# A nanobody against an RNA polymerase alpha C-terminal domain protein

This site asks a binder to cover exposed nonpolar side chains while satisfying the acidic groups and backbone lying among them, all on a patchwork of helices and loops. The target is a Paenibacillus protein containing a DNA-directed RNA polymerase subunit alpha C-terminal domain. All structures and outcomes here are computed, so experiments might show something different.

Target sequence: MGSTFTATGTPLKYQFPMDEVYYKQSIYILASGSRRNPRSIARVLNALHDNGLRTIGDVLRTSLDDLLKLRNFGSTGQQILLELLENFGPGSNL

Starting nanobody: EVQLVESGGGLVQPGGSLRLSCVGSGRGFSEYRHGWYRQAPGQEPEFLARITKGGRINYADSVKGRFTISRDLAKSTVYLQMDYLKPEDTAVYYCNALLIPRVTTAWGQGTQVTVSS

Predicted starting complex, target first:
Amino acid sequence: MGSTFTATGTPLKYQFPMDEVYYKQSIYILASGSRRNPRSIARVLNALHDNGLRTIGDVLRTSLDDLLKLRNFGSTGQQILLELLENFGPGSNL
Amino acid sequence: EVQLVESGGGLVQPGGSLRLSCVGSGRGFSEYRHGWYRQAPGQEPEFLARITKGGRINYADSVKGRFTISRDLAKSTVYLQMDYLKPEDTAVYYCNALLIPRVTTAWGQGTQVTVSS
């Protein structure tokens, strides 16, 4: 019996659990948890927004494969997004 | 890249316990964050537990207090201790590893847990 999980096809919500209250909030609140250059963060978040992914829920429903289909959003963007999600996690919004 | 192999599944009576193991091979096991997930037939996958590279742990509400994630970095192994098992815990259990700097993920093949009298 094969796995239903794939390395890049699994929706991000399964890897980045968070309270559903955040699903309707703007992706831009993810910037607060990063030590990266603010310009790099803005470029990534703007790219997501321009592709119609405007809330955290929108992002969490995508997979890495889905993100690669977006315009102006490649593997570096994926890395930055994953860092933002990891650092945002439960308890980071005090 | 890392490869993951789960073990420790089996048949157990309600109220019983099992310990699942997830052994990683390949370089950099300690740099990954790890998680446990399950899926019953016809159901969506369910997150159970996560341990980050830095040791921060999170549980799904459905298993909090009954399941415990831990790791032994020297053995490249992540564990899921499952206590007070119920029939609704019956599923295939999967471990996952994620290396964020390289956008690299791996899933194990799964191990069956069946809770039935």

Numbering is sequential along each chain, with no antibody scheme. The nanobody's framework covers target Phe5, Tyr14 and Pro17, its CDR3 lies against the helix carrying Leu82, and its CDR1 and CDR2 reach Glu86. Each trial mutates the reference, the best nanobody so far.

## Trial 1: R50H/I100F

Binder Arg50 in CDR2 forms a salt bridge with target Glu86, and Ile100 in CDR3 packs against target Leu82, Glu83 and Glu86. The variant ranks far lower and has no reliable pose. Histidine is shorter and mostly neutral, while phenylalanine may crowd the helix.

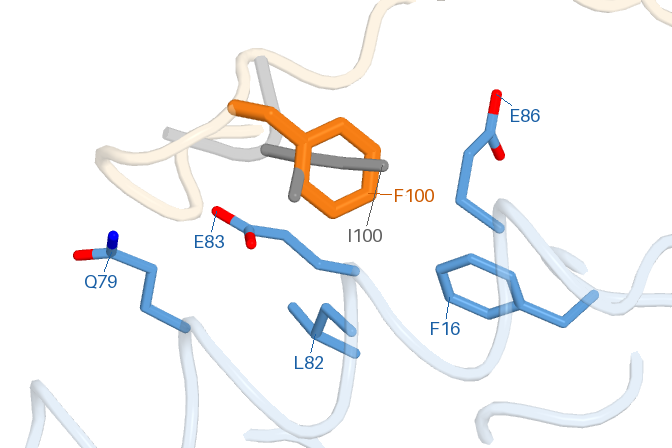
I100F beside target Leu82, Glu83 and Glu86, with the old side chain gray, the new one orange and target residues blue. The close-ups each come from a single predicted structure, whose polar contacts are dashed; only those that persist from model to model count as bonds in the text.

## Trial 2: R50I/T52N/I100F

Arg50 and Ile100 change again, along with CDR2 Thr52, which grazes target Glu86. Binding is predicted to diminish sharply, and the placement becomes uncertain. Isoleucine cannot form the salt bridge, though the other mutations may contribute.

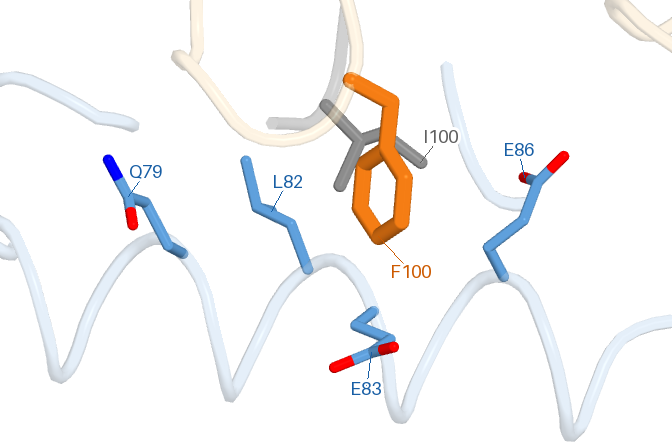
I100F with target Gln79, Leu82, Glu83 and Glu86.

## Trial 3: R33K/L98I

CDR1 Arg33 pairs with target Glu86 and hydrogen-bonds to the target backbone at Gln15. CDR3 Leu98 rests on target Phe16. Both swaps are conservative, yet the design comes out far behind in the prediction, without a dependable pose. Lysine keeps the charge but may be unable to span both partners as arginine's forked head does.

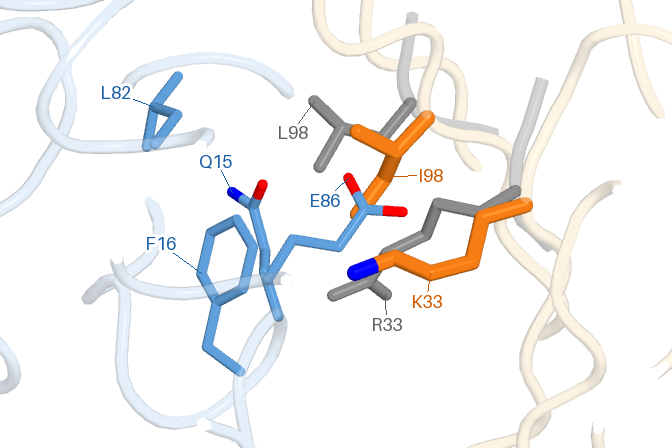
R33K/L98I near target Gln15, Phe16 and Glu86.

## Trial 4: R33F/R56L/N58R

Alongside Arg33, this changes CDR2 Arg56, which hydrogen-bonds to the backbone of target Glu86, and Asn58, which brushes target Pro90. The variant is expected to be a much weaker binder, with no clear docking. Neither phenylalanine nor leucine can replace the arginines' polar bonds.

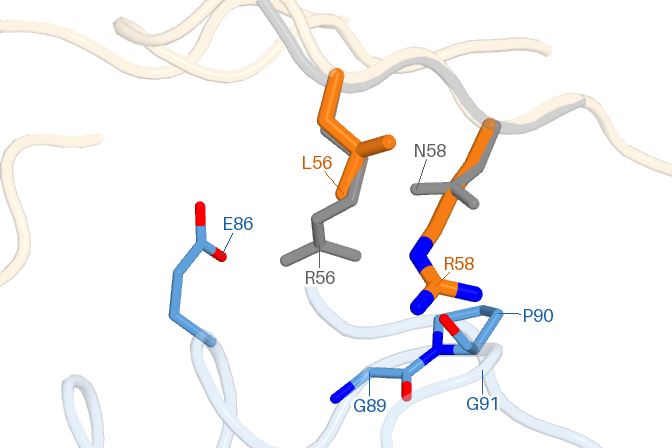
N58R and R56L overlaid on the reference pose, with target Glu86, Pro90 and Gly91.

## Trial 5: R50K/T104S

Arg50 pairs with target Glu86, while CDR3 Thr104 has no lasting target contact. The mutations are predicted to improve binding, and this becomes the reference. Lys50 keeps the salt bridge and Ser104 stays clear of the target. A flexible cation appears sufficient at position 50, but the contacts do not explain the gain.

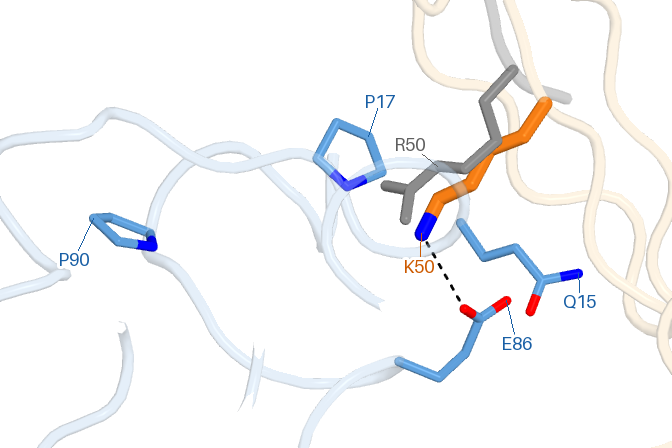
R50K with target Pro17, Glu86 and Pro90.

## Trial 6: G54S/N58Y/L98V

CDR2 Gly54 makes no regular target contact, Asn58 now grazes target Gly91, and Leu98 sits on target Phe16. This combination ranks far lower and yields no trustworthy pose. Replacing glycine could strain the loop, although nothing isolates that mutation.

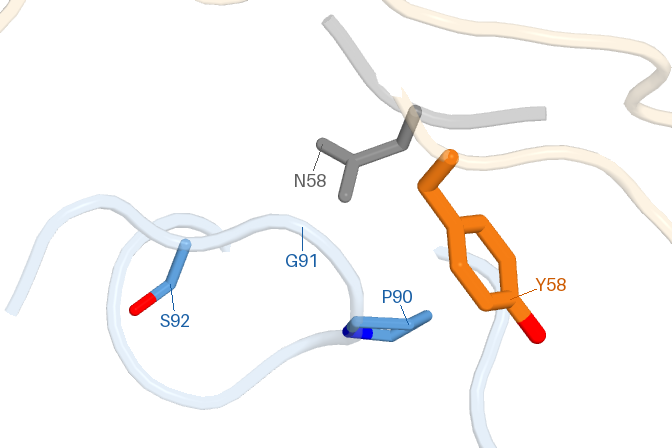
N58Y beside target Pro90, Gly91 and Ser92.

## Trial 7: R33Y/R56Q/I100L

Arg33 links target Gln15 and Glu86, Arg56 now only skims target Ser92 and Asn93, and Ile100 lies on the helix. The changes are predicted to impair binding severely, leaving the pose unresolved. Tyrosine gives up the charge facing Glu86, and leucine's different branching may fit less well.

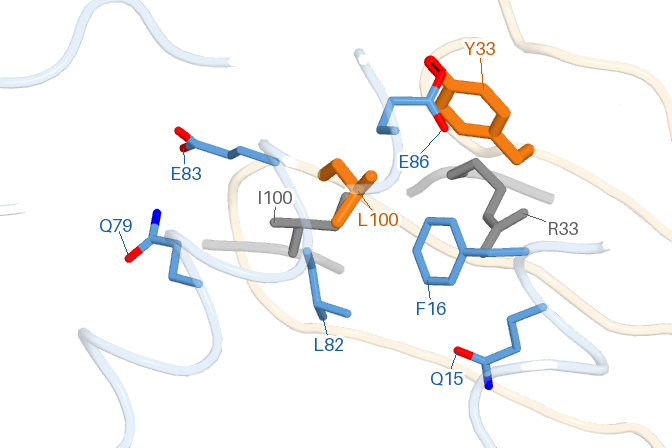
I100L and R33Y with target Gln15, Leu82, Glu83 and Glu86.

## Trial 8: Y32A/N58Y

CDR1 Tyr32 has no persistent target contact, and Asn58 lightly touches target Gly91. The pair comes out behind in the prediction. Tyr58 packs on target Pro90 and Leu98 gains contact with target Gln15. However, Lys50 loses its salt bridge, and the hydrogen bonds from binder Arg33 to Gln15 and from binder Glu44 to target Tyr14 disappear. The added packing probably cannot offset those losses.

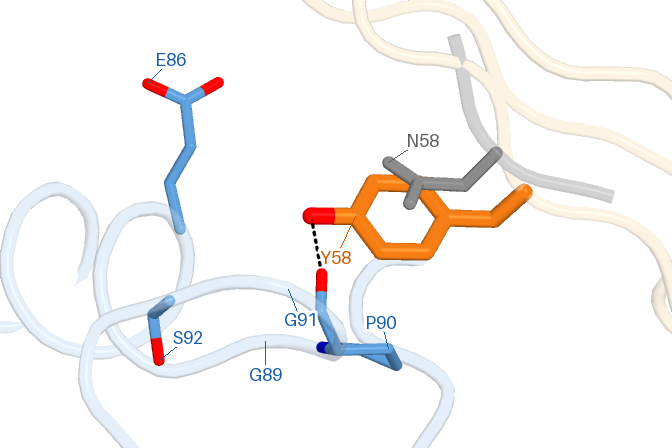
N58Y near target Glu86, Pro90 and Gly91.

## Trial 9: L98Q/I100V

Leu98 covers target Phe16, and Ile100 meets target Leu82, Glu83 and Glu86. A far weaker binder is expected, and no firm pose emerges. A polar amide and a shorter side chain plausibly thin CDR3's hydrophobic contact.

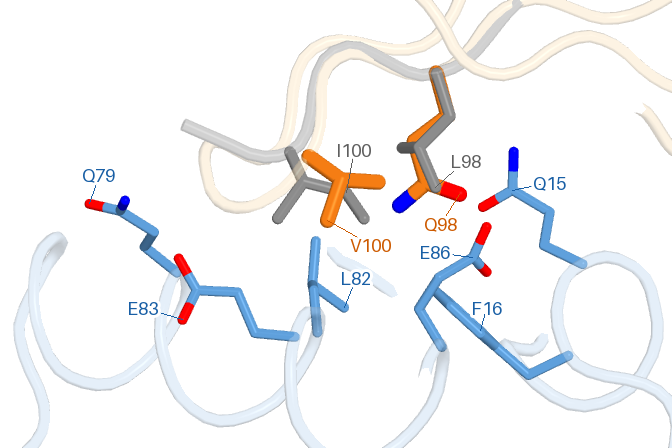
I100V and L98Q overlaid on the reference pose, with target Phe16, Leu82 and Glu86.

## Trial 10: R33T/N58S

Arg33 holds target Gln15 and Glu86, whereas Asn58 only skims target Gly91. Predicted binding diminishes greatly, with no settled orientation. Threonine, short and neutral, is the likelier culprit.

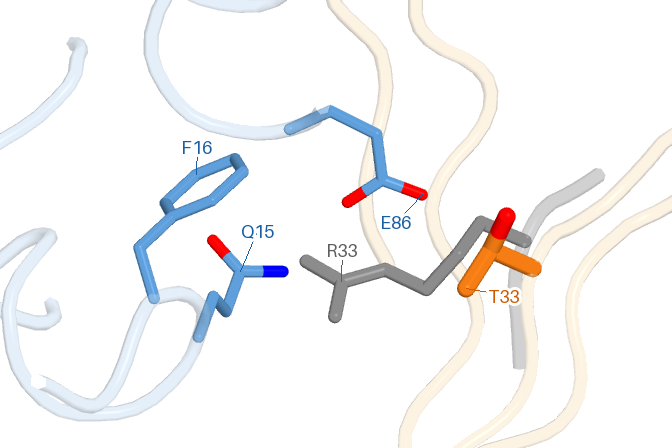
R33T with target Gln15, Phe16 and Glu86.

## Trial 11: R33G/N58L

The same residues change, one bonded to target Gln15 and Glu86, the other at the edge by Gly91. The variant ranks far below the reference and cannot be placed reliably. Glycine removes the bridging side chain altogether, which leucine at the rim is unlikely to make up for.

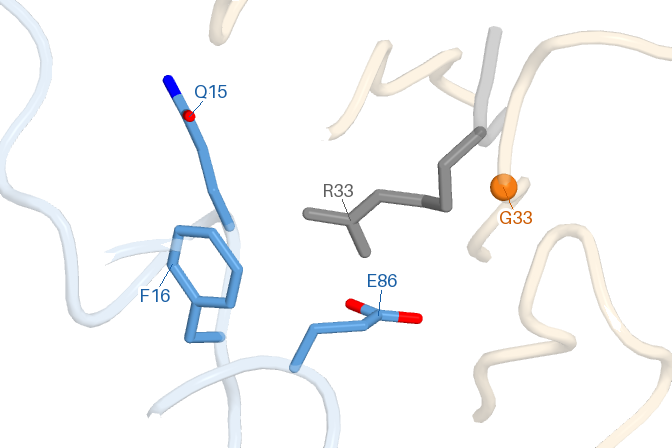
R33G beside target Gln15, Phe16 and Glu86.

## Trial 12: I100E/T105S

Ile100 packs against the helix. CDR3 Thr105 touches target Ala7 and Leu64 and hydrogen-bonds to target Gln15. The prediction puts this design far behind, its pose uncertain. Glu100 would likely be repelled by target Glu83 and Glu86, and serine lacks threonine's methyl group for packing.

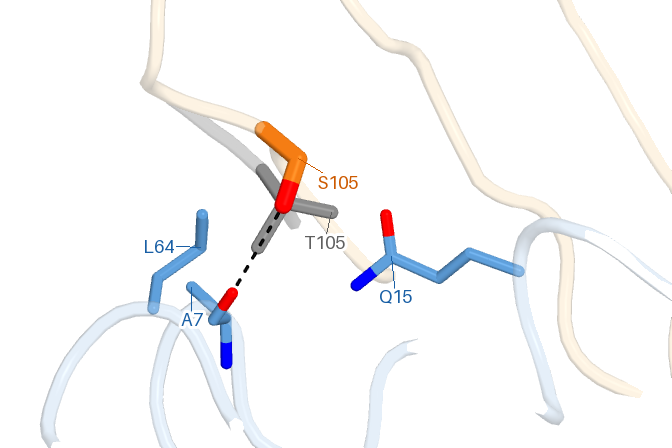
T105S with target Ala7, Gln15 and Leu64.

## Trial 13: K50N/N58Q

Lys50 pairs with target Glu86, and Asn58 brushes target Gly91. These mutations are predicted to impair binding heavily, and no convincing complex forms. As with histidine and isoleucine, the missing positive charge at position 50 is a plausible cause.

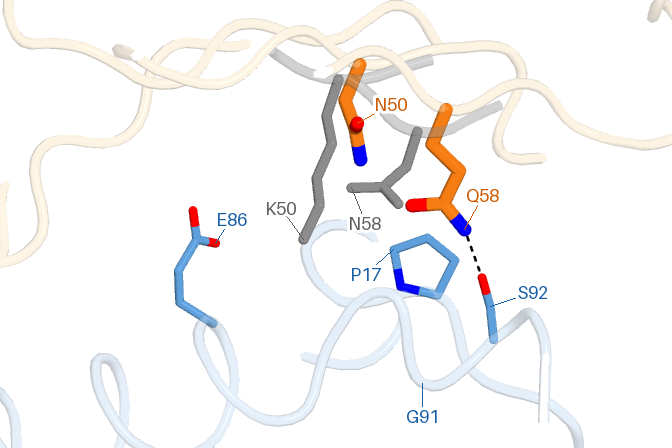
K50N and N58Q near target Glu86, Gly91 and Ser92.

## Trial 14: L98Q/P101D

Leu98 contacts target Phe16, and CDR3 Pro101 just reaches target Gln79. The result ranks much lower, without a credible pose. Glutamine may suit the aromatic ring poorly, and aspartate brings negative charge toward an acidic helix.

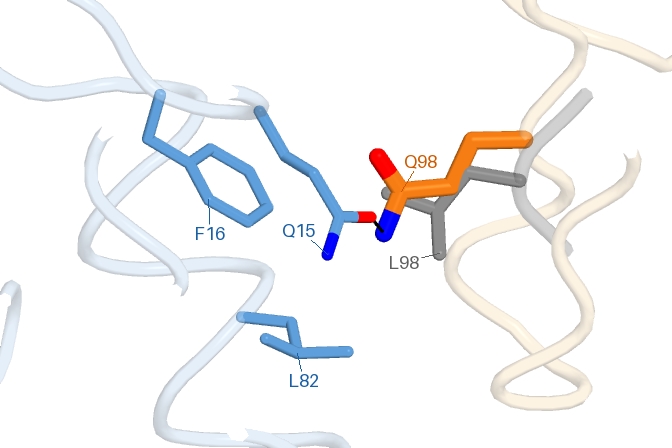
L98Q with target Gln15, Phe16 and Leu82.

## Trial 15: R33S/R56L

Arg33 bonds to target Gln15 and Glu86, while Arg56 grazes target Ser92 and Asn93. This is expected to be a much weaker binder, and its docking is unclear. Serine probably lacks both the reach and the charge that position 33 needs.

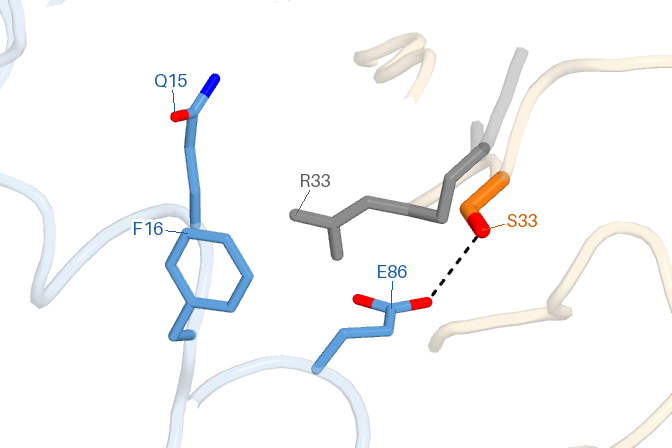
R33S facing target Gln15, Phe16 and Glu86.

## Trial 16: N58Y/L98V/P101A

Asn58 skims target Gly91, Leu98 packs on target Phe16, and Pro101 brushes target Gln79. Together the mutations are predicted to boost binding, giving a new reference. Tyr58 packs on target Ser92, while Val98 and Ala101 touch the target only lightly. Binder Thr105 trades packing on target Ala7 for a hydrogen bond to its backbone and now packs on Gln15. Binder Asn96 loses a hydrogen bond to target Gln15, and Val103 leaves target Leu82.

Removing proline may let CDR3 resettle. Trial 6 differs only in carrying G54S instead of P101A, so Ser54 hurts, Ala101 helps, or both.

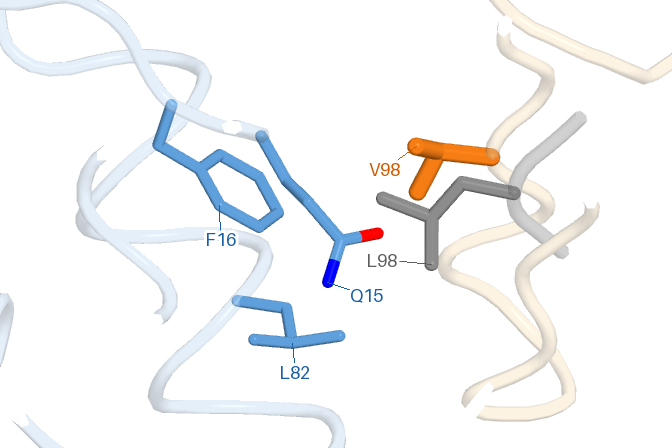
L98V with target Gln15, Phe16 and Leu82.

## Trial 17: R33M/I100R/T105E

Arg33 spans target Gln15 and Glu86, Ile100 lies on the helix, and Thr105 bonds to target Ala7 and Gln15. The design falls far behind in the prediction and lacks a reliable pose. Methionine cannot form the salt bridge, and arginine and glutamate may be too long and polar for their close-packed positions.

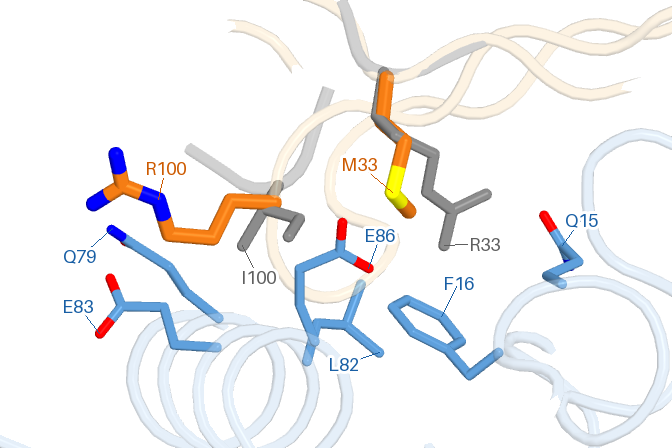
I100R and R33M overlaid on the reference pose, with target Gln15, Leu82, Glu83 and Glu86.

## Trial 18: Y32A/I57A

Neither Tyr32 nor CDR2 Ile57 keeps steady contact with the target. The variant ranks higher and becomes the reference. Both alanines stay off the interface, but Lys50 gains a hydrogen bond to the backbone of target Pro90, and Val98 packs on target Phe16. Binder Val103 loses target Leu64. The effect is probably indirect, through loop positioning. Y32A also appears in the lower-ranked trial 8, so its value may depend on context.

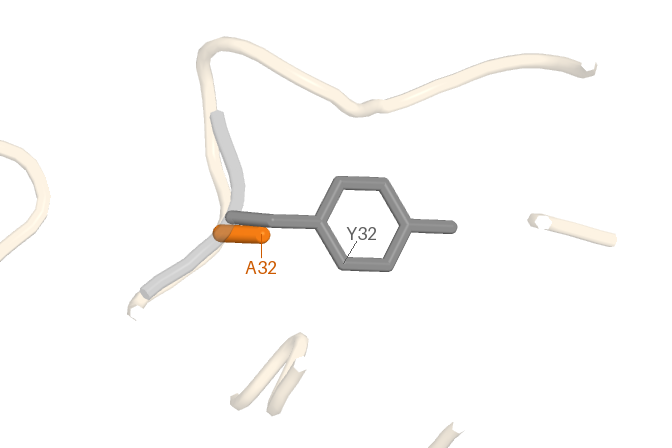
Close-up of Y32A, with no target residue near enough to draw.

## The final design

The best design overall carries Y32A/R50K/I57A/N58Y/L98V/P101A/T104S. It ranks far above the start and has a confidently predicted interface.

Final nanobody: EVQLVESGGGLVQPGGSLRLSCVGSGRGFSEARHGWYRQAPGQEPEFLAKITKGGRAYYADSVKGRFTISRDLAKSTVYLQMDYLKPEDTAVYYCNAVLIARVSTAWGQGTQVTVSS

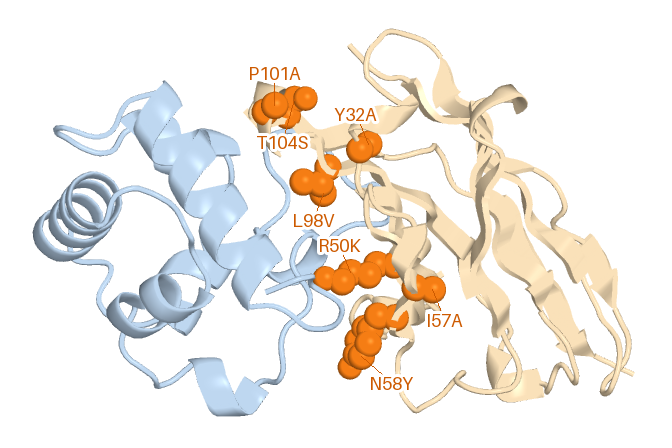
The final complex, with the target pale blue, the binder pale orange and mutated side chains as orange spheres.

## What the predictions favor

The predictions favor positive charge around target Glu86: arginine at binder position 33, which also reaches the Gln15 backbone, and lysine or arginine at 50. They favor Ile100 against the Leu82 helix, a nonpolar valine or leucine at 98 over Phe16, and Thr105 beside Ala7 and Gln15. Tyr58 can cover target Pro90 and Gly91, though its benefit depends on accompanying mutations. Binder Tyr37, Glu44, Pro45, Phe47, Tyr94 and Trp107, never varied, supply a largely hydrophobic face for target Phe5, Tyr14 and Pro17.

The patterns to avoid are replacing Arg33 or Ile100, neutralizing position 50, making position 98 polar, and adding acidic residues to CDR3. Since every trial combines mutations, these remain inferences about individual positions.